# Side-chain changes in a minibinder against a bacteriocin immunity protein

Target, a bacteriocin immunity protein from Schleiferilactobacillus harbinensis, or possibly one domain of it: MERKELIDLLKQMQFNQPNEKSMIDESIAALTAGNNVHQVLMNLGLQLNKLAVSRKISPEGLKLYMRLIKANQPTRSEAFGLSTLSWFPK

Starting binder, 88 residues: DDEVEWIVMILRPIGQERRQIVDSPLDPESAIEKLERLLEPVEELRDQAERRGIKDPRLYRRIDIIRRLIRRAIRLLRERAEKEKKKQ

The site was largely helical. Binder helix 1 lay against target Y65, M66 and I69, with its first turns beside target A52 and R55. Binder helix 2 followed target M42, L46, N49, K50 and V53. All structures and binding outcomes here were predicted by computer, and none was measured. Each variant was made from, and compared with, the best design so far, called the template.

1. I21->L + L45->I was computed to be unfavorable, and the template was kept. Binder I21 had rested on target M42, and binder L45 on target V53. The variant had no reliable pose. Both changes only moved a branch point, so shape may have mattered at one or both of these hydrophobic contacts.

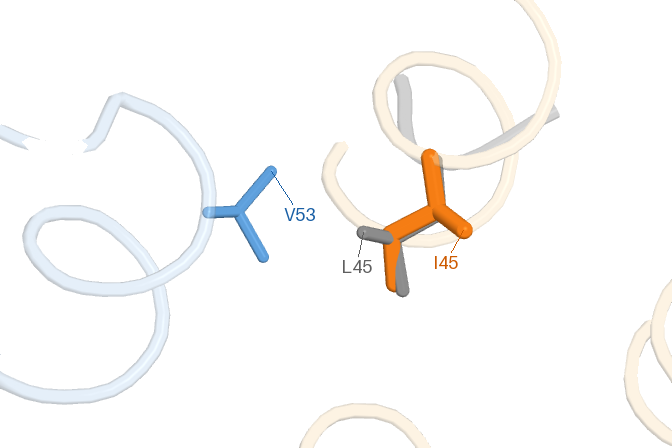
L45->I near target V53, with the variant overlaid on the earlier pose; close-ups show old side chains in gray, new ones in orange and target residues in blue. Throughout, dashed lines are the polar contacts of just the one model drawn; a bond that most other predictions lack is treated as absent in the text.

2. With Q48->D + L69->Y, the modelled interface deteriorated, and both changes were dropped. Binder Q48 in helix 2 had hydrogen-bonded to the backbone of target V53, while binder L69 in helix 3 had grazed target W87 and F88. No dependable pose emerged. Aspartate lacks glutamine's hydrogen-bond donor and tyrosine needs more room than leucine, so either could have been responsible.

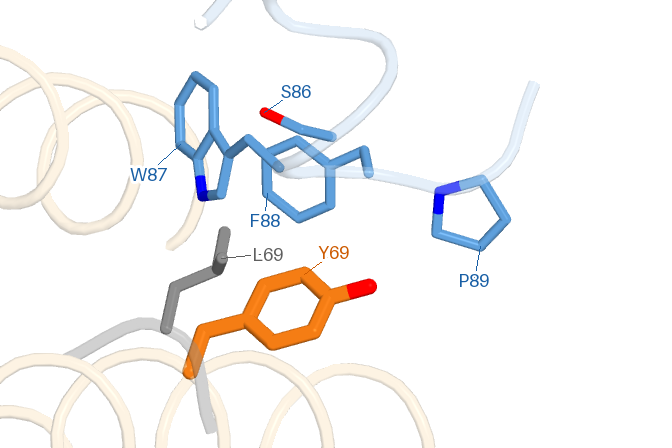
L69->Y beside target S86, W87, F88 and P89.

3. P41->N was computed to be favorable and became the template. The proline in helix 2 had lain against target N49 and V53. Asparagine hydrogen-bonded to target N49 and packed on K50, while binder I10 gained contact with target A52 and binder E17 bonded to the backbone of target L46. An amide probably suited this polar spot, and removing proline may also have relaxed the helix.

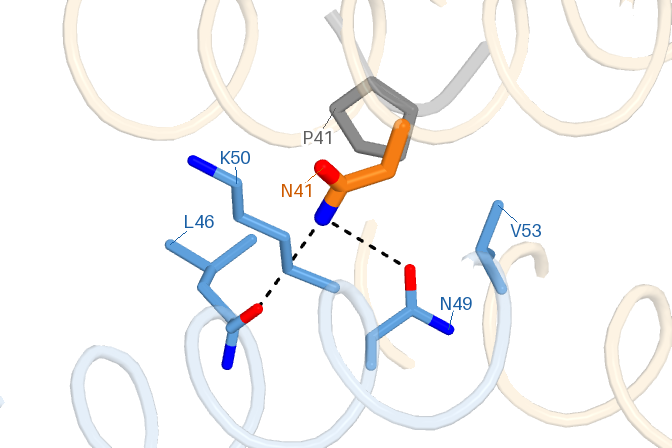
P41->N among target L46, N49, K50 and V53.

4. D23->V made the modelled interface deteriorate sharply and was discarded. Binder D23, at the end of helix 1, had held no steady contact with the target, yet the variant could not be placed with confidence. The contacts did not explain the result.

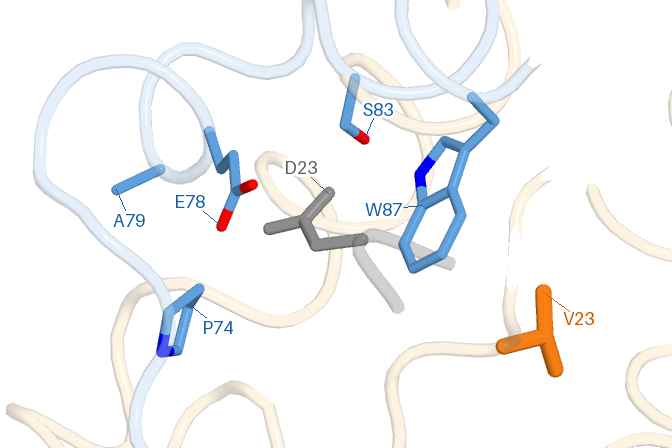
D23->V overlaid on the earlier pose, near target P74, E78, A79, S83 and W87.

5. I7->F + Q48->T improved the modelled interface, and both were carried forward. Binder position 7 only brushed target R55, before and after. Threonine kept the hydrogen bond that Q48 had made to the backbone of target V53, and exchanged a bond to target R55 for packing against it. Binder N41, E44 and R52 gained contacts with target V53, S54 and R55 respectively, while binder I10 lost target A52. Helix 2 may have seated more closely, though neither change was tested alone.

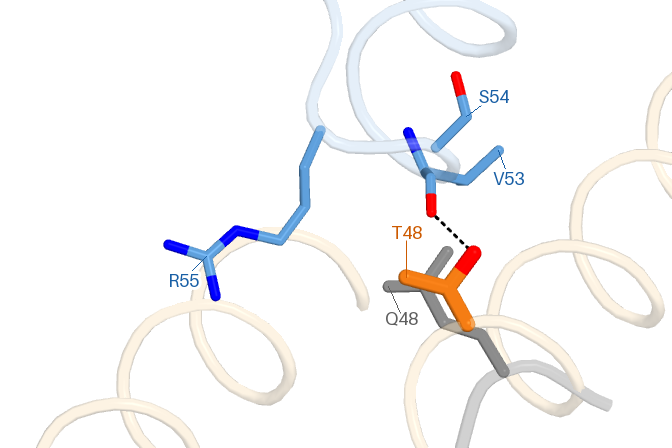
Q48->T beside target V53, S54 and R55.

6. W6->E + P13->W was computed to be strongly unfavorable, leaving the template in place. In helix 1, W6 had bonded to the backbone of target A52 and covered A52, R55, I57 and L62, while P13 had fitted against target Y65, M66 and I69. The variant found no convincing pose. Removing a broad ring from one largely nonpolar patch, or crowding the other, could have accounted for this.

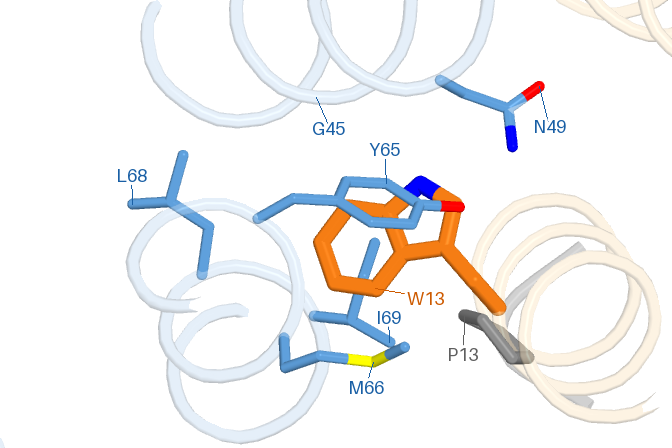
P13->W overlaid on the earlier pose, with target G45, N49, Y65, M66, L68 and I69.

7. For E17->Q + Q20->N, the modelled interface improved, giving a new template. Binder Q17 preserved the glutamate's hydrogen bond to target Y65 and its packing on Y65 and I69. It also packed on target N49 and bonded to the backbone of G45 instead of L46. Binder N20 gave up a bond to the backbone of target I69 but stayed against N72, and binder Q16 reached target Q73. A neutral amide at 17, able both to donate and to accept hydrogen bonds, plausibly suited these uncharged surroundings, but the credit belonged to the pair.

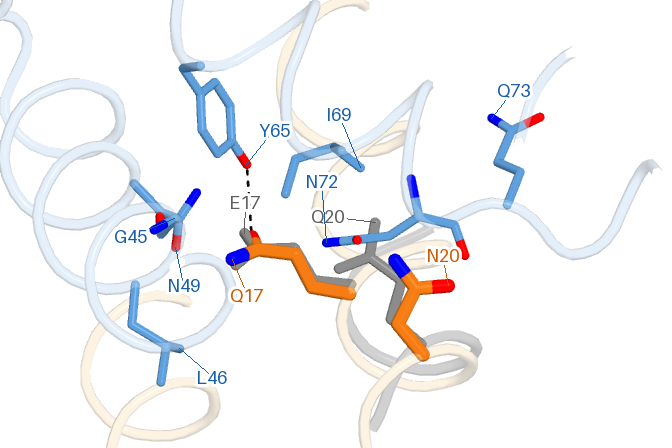
E17->Q + Q20->N with target G45, L46, N49, Y65, I69, N72 and Q73.

8. W6->Y + E44->S left the modelled interface about as good as before and was not adopted. Binder Y6 stayed on target R55 and bonded to the backbone of A52, but lacked the tryptophan's contact with I57. Binder S44 only skimmed target V53, where glutamate had packed. Binder T48 lost target R55, and binder D23 gained target A79. A smaller ring and a shorter helix 2 side chain were apparently tolerated together.

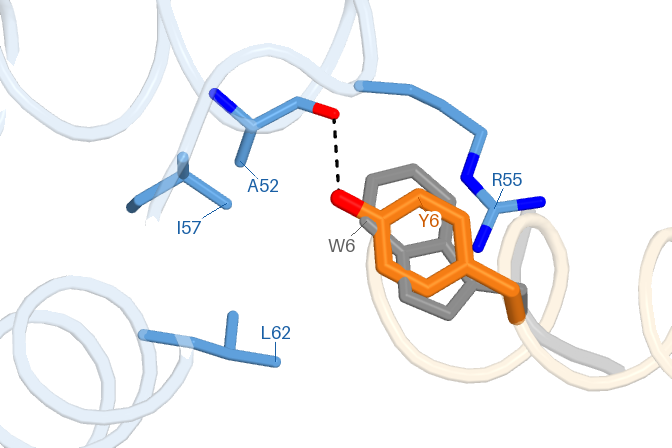
W6->Y beside target A52, R55, I57 and L62.

9. D23->H + R37->Q was computed to be neutral, so the template stood. Binder H23 reached target P74, where aspartate had lacked a steady partner. In helix 2, Q37 kept the arginine's packing on target L46 but lost its hydrogen bond to N43. Binder K34 bonded to target N43 instead, perhaps compensating.

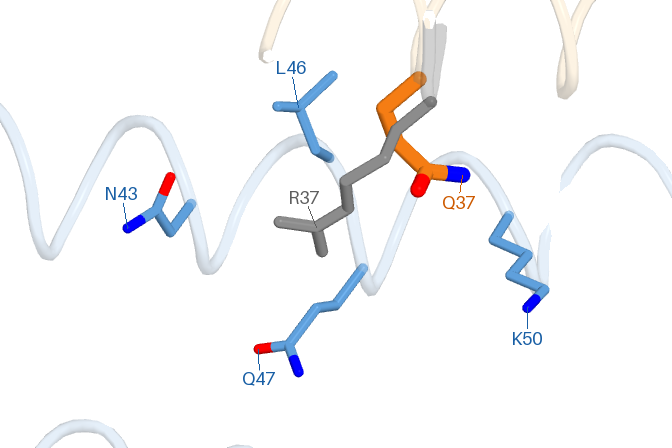
R37->Q with target N43, L46, Q47 and K50.

10. W6->F made little difference to the modelled interface and was not retained. Phenylalanine covered target A52 and R55 but fell short of I57. Binder I10 gained target A52, and binder T48 lost target R55. As with tyrosine, a single aromatic ring seemed sufficient.

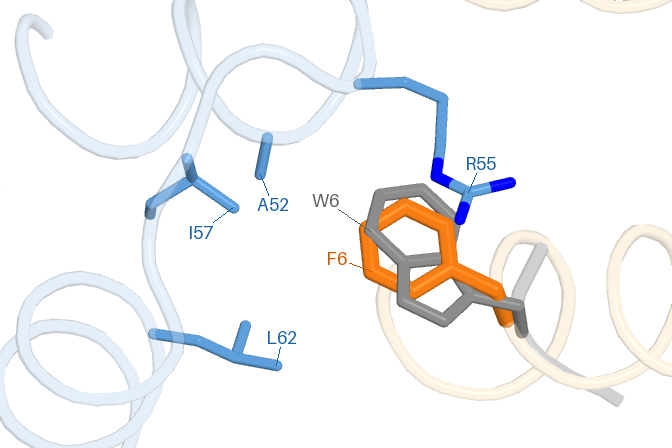
W6->F beside target A52, R55, I57 and L62.

11. With Q16->R, the modelled interface held roughly steady, and the template was kept. Glutamine in helix 1 had touched target I69 and Q73, whereas arginine touched I69 alone. Neither the added charge nor the lost contact appeared to matter much.

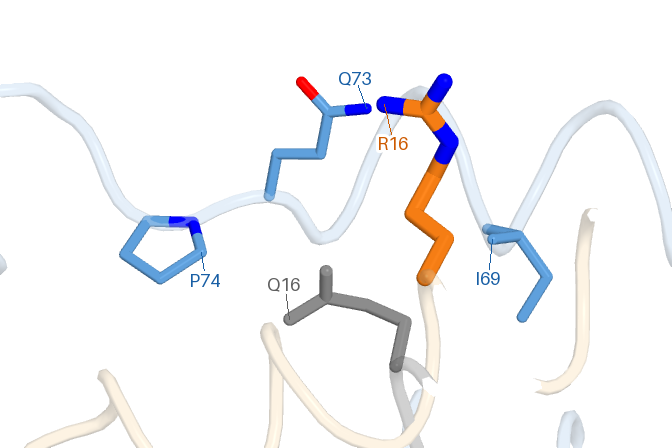
Q16->R near target I69, Q73 and P74.

12. Q16->E + S24->N was computed to be about equal to the template and was set aside. Binder E16 also kept target I69 and lost Q73. In the binder's loop, S24 had scarcely met target M42, while N24 packed on H38 and M42 and hydrogen-bonded to H38 and the backbone of N72. These added contacts brought no net predicted gain, possibly because bonds at an exposed edge merely replace bonds to water.

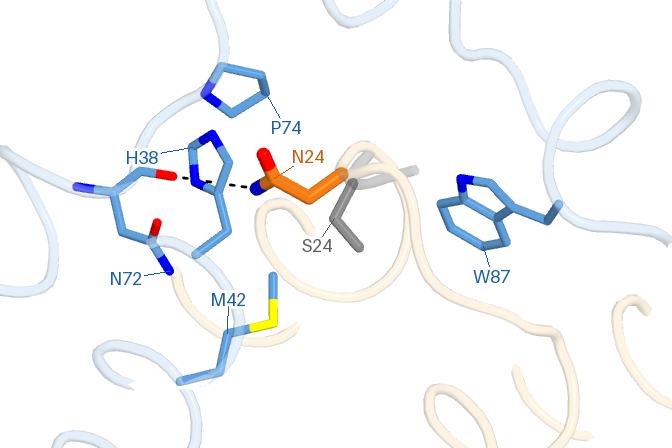
S24->N with target H38, M42, N72, P74 and W87, the old binder overlaid on the new pose.

13. I10->F + Q17->W caused a large deterioration of the modelled interface and was rejected. Binder F10 pressed on target A52, V53, L62 and Y65, which isoleucine had only grazed. Binder W17 kept the bond to target Y65 and spread onto L41, M42 and N72, but lost the backbone bond to G45. Meanwhile binder E3 lost its salt bridge to target R55, and binder M9 and P13 left target M66. The larger rings may have propped helix 1 away from its other contacts.

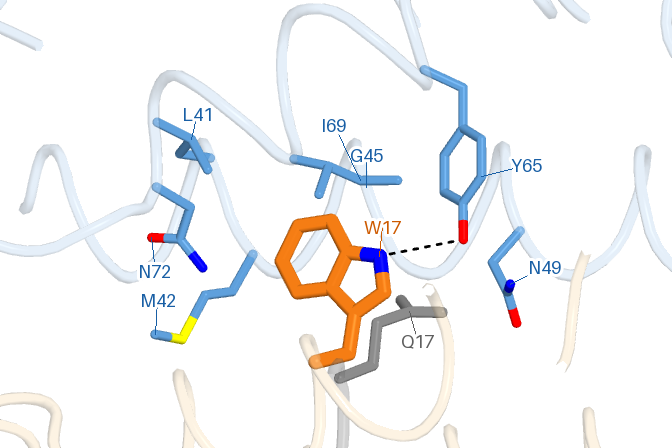
Q17->W among target L41, M42, G45, N49, Y65, I69 and N72.

14. P13->V was computed to be neither favorable nor unfavorable, and proline stayed. Valine occupied the same patch of target Y65, M66 and I69. Binder I10 and I14 gained packing on target A52 and N49, binder Q16 bonded to target Q73, and binder T48 lost target R55. Compact nonpolar bulk seemed more important than proline's ring.

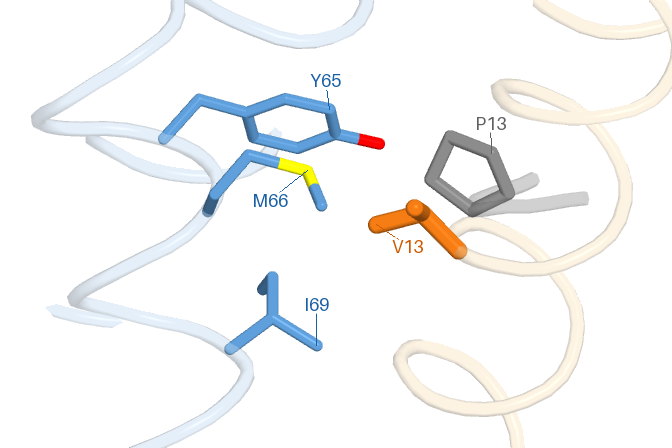
P13->V against target Y65, M66 and I69.

15. With P13->G + Q17->N, the modelled interface deteriorated, and the template remained. Binder G13 made a backbone hydrogen bond to target Y65 but had no side chain to cover Y65, M66 and I69. Binder N17 still bonded to target Y65, yet lost glutamine's packing and its bond to the backbone of G45. Shortening both side chains probably left this region underfilled.

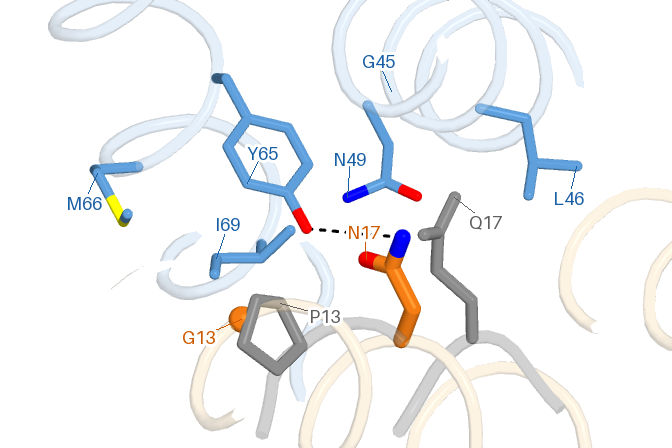
Q17->N + P13->G with target G45, L46, N49, Y65, M66 and I69.

16. M9->L + I14->N was computed to be highly unfavorable and was not kept. In helix 1, M9 had packed on target M66, and I14 had lightly touched target N49, V53 and Y65. The variant's placement was too uncertain to read. Leucine may have fitted less well than flexible methionine, or asparagine may have put a polar group in a sheltered spot.

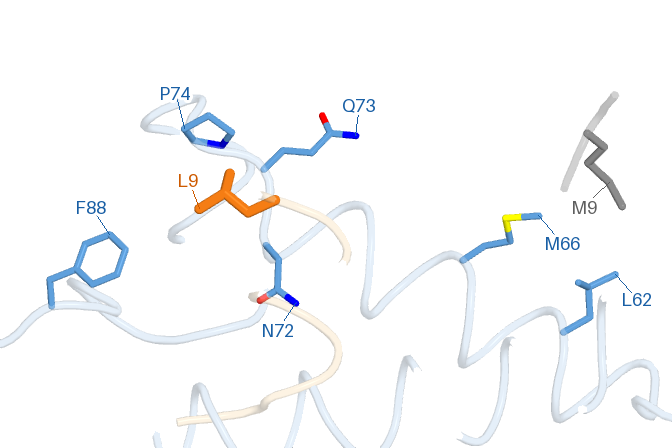
M9->L overlaid on the earlier pose, with target L62, M66, N72, Q73, P74 and F88.

17. D23->T left the modelled interface essentially level, and the template was unchanged. Threonine touched target P74 and L82, whereas aspartate had made no lasting contact. Since threonine resembles valine in shape and histidine had also been tolerated, polarity may have mattered here more than charge or branching, although valine had been tried on an earlier template.

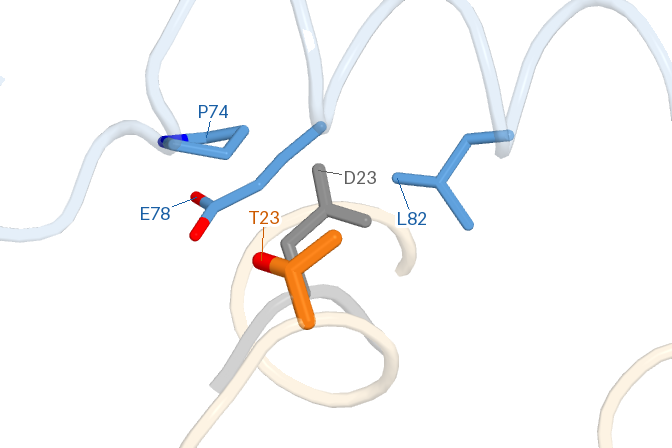
D23->T with target P74, E78 and L82, the old binder overlaid on the new pose.

18. For Q17->V + E44->P, the modelled interface deteriorated markedly, and neither change was kept. Binder V17 retained only target I69, losing the hydrogen bonds to G45 and Y65, and binder P44 lost the contact with target V53. The pose shifted: binder I10 gained target A52, but binder W6, M9 and N41 parted from target A52, M66 and V53 respectively. The missing amide, a proline distorting helix 2, or both could have been the cause.

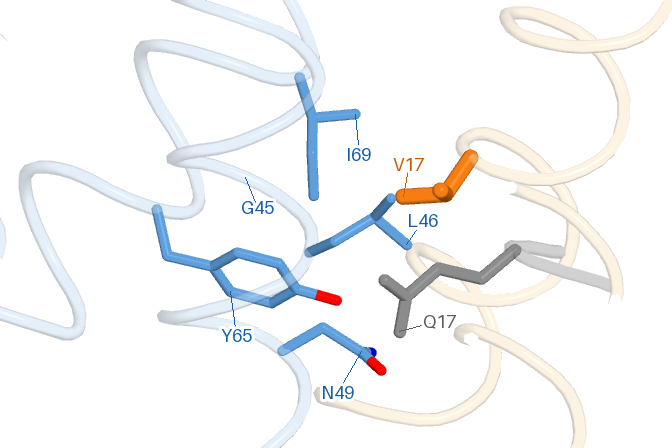
Q17->V with target G45, L46, N49, Y65 and I69.

19. E44->D was computed to be roughly neutral and was not taken up. The shorter acid only brushed target V53, on which glutamate had packed, and binder T48 lost target R55. As the serine variant had suggested, close packing at binder position 44 seemed dispensable.

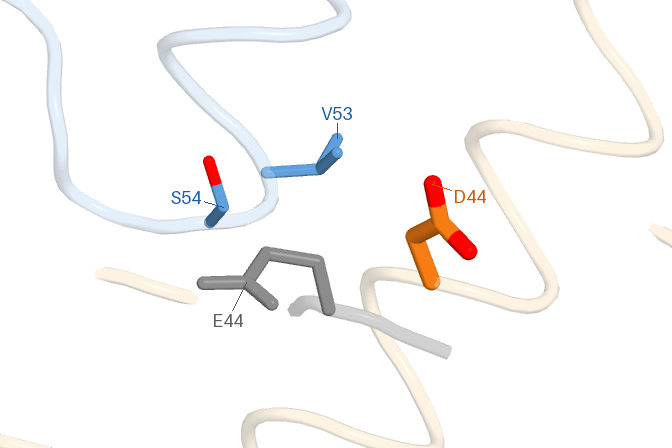
E44->D beside target V53 and S54.

The best design was variant 7, carrying I7->F + E17->Q + Q20->N + P41->N + Q48->T. Its interface was confidently modelled and was computed to be far more favorable than the starting one.

Final binder: DDEVEWFVMILRPIGQQRRNIVDSPLDPESAIEKLERLLENVEELRDTAERRGIKDPRLYRRIDIIRRLIRRAIRLLRERAEKEKKKQ

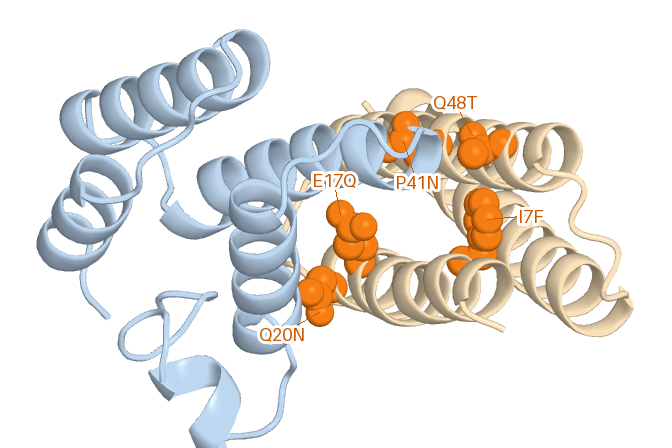
The whole final complex, with the target in pale blue, the binder in pale orange and side chains that differ from the start as orange spheres.

Against this target, the predictions favored an aromatic ring at binder position 6 over target A52 and R55, and compact proline or valine at 13 against target Y65, M66 and I69. They favored glutamine at 17, bridging target Y65 and the G45 backbone, alongside asparagine at 20. In helix 2 they favored asparagine at 41, bonded to target N49, the only gain isolated by a single change. Threonine at 48, bonded to the target V53 backbone, was favored together with phenylalanine at 7. Nonpolar contacts from binder M9 to target M66, I21 and L26 to M42, L38 to L46, and L45 to V53 supported these positions, as did the salt bridge from binder E3 to target R55.

Binder positions 16, 24, 37 and 44 accepted other polar residues without predicted gain, and 23 accepted polar residues but not valine. The other warnings came from paired changes and were less certain: large rings at 10, 13 or 17, shortened side chains at 13 or 17, acids at 6 or 48, proline at 44, tyrosine at 69, and replacement of the nonpolar residues at 9, 14, 21 or 45. Overall, the predictions favored side chains sized to their patch and well-placed neutral hydrogen bonds over added bulk.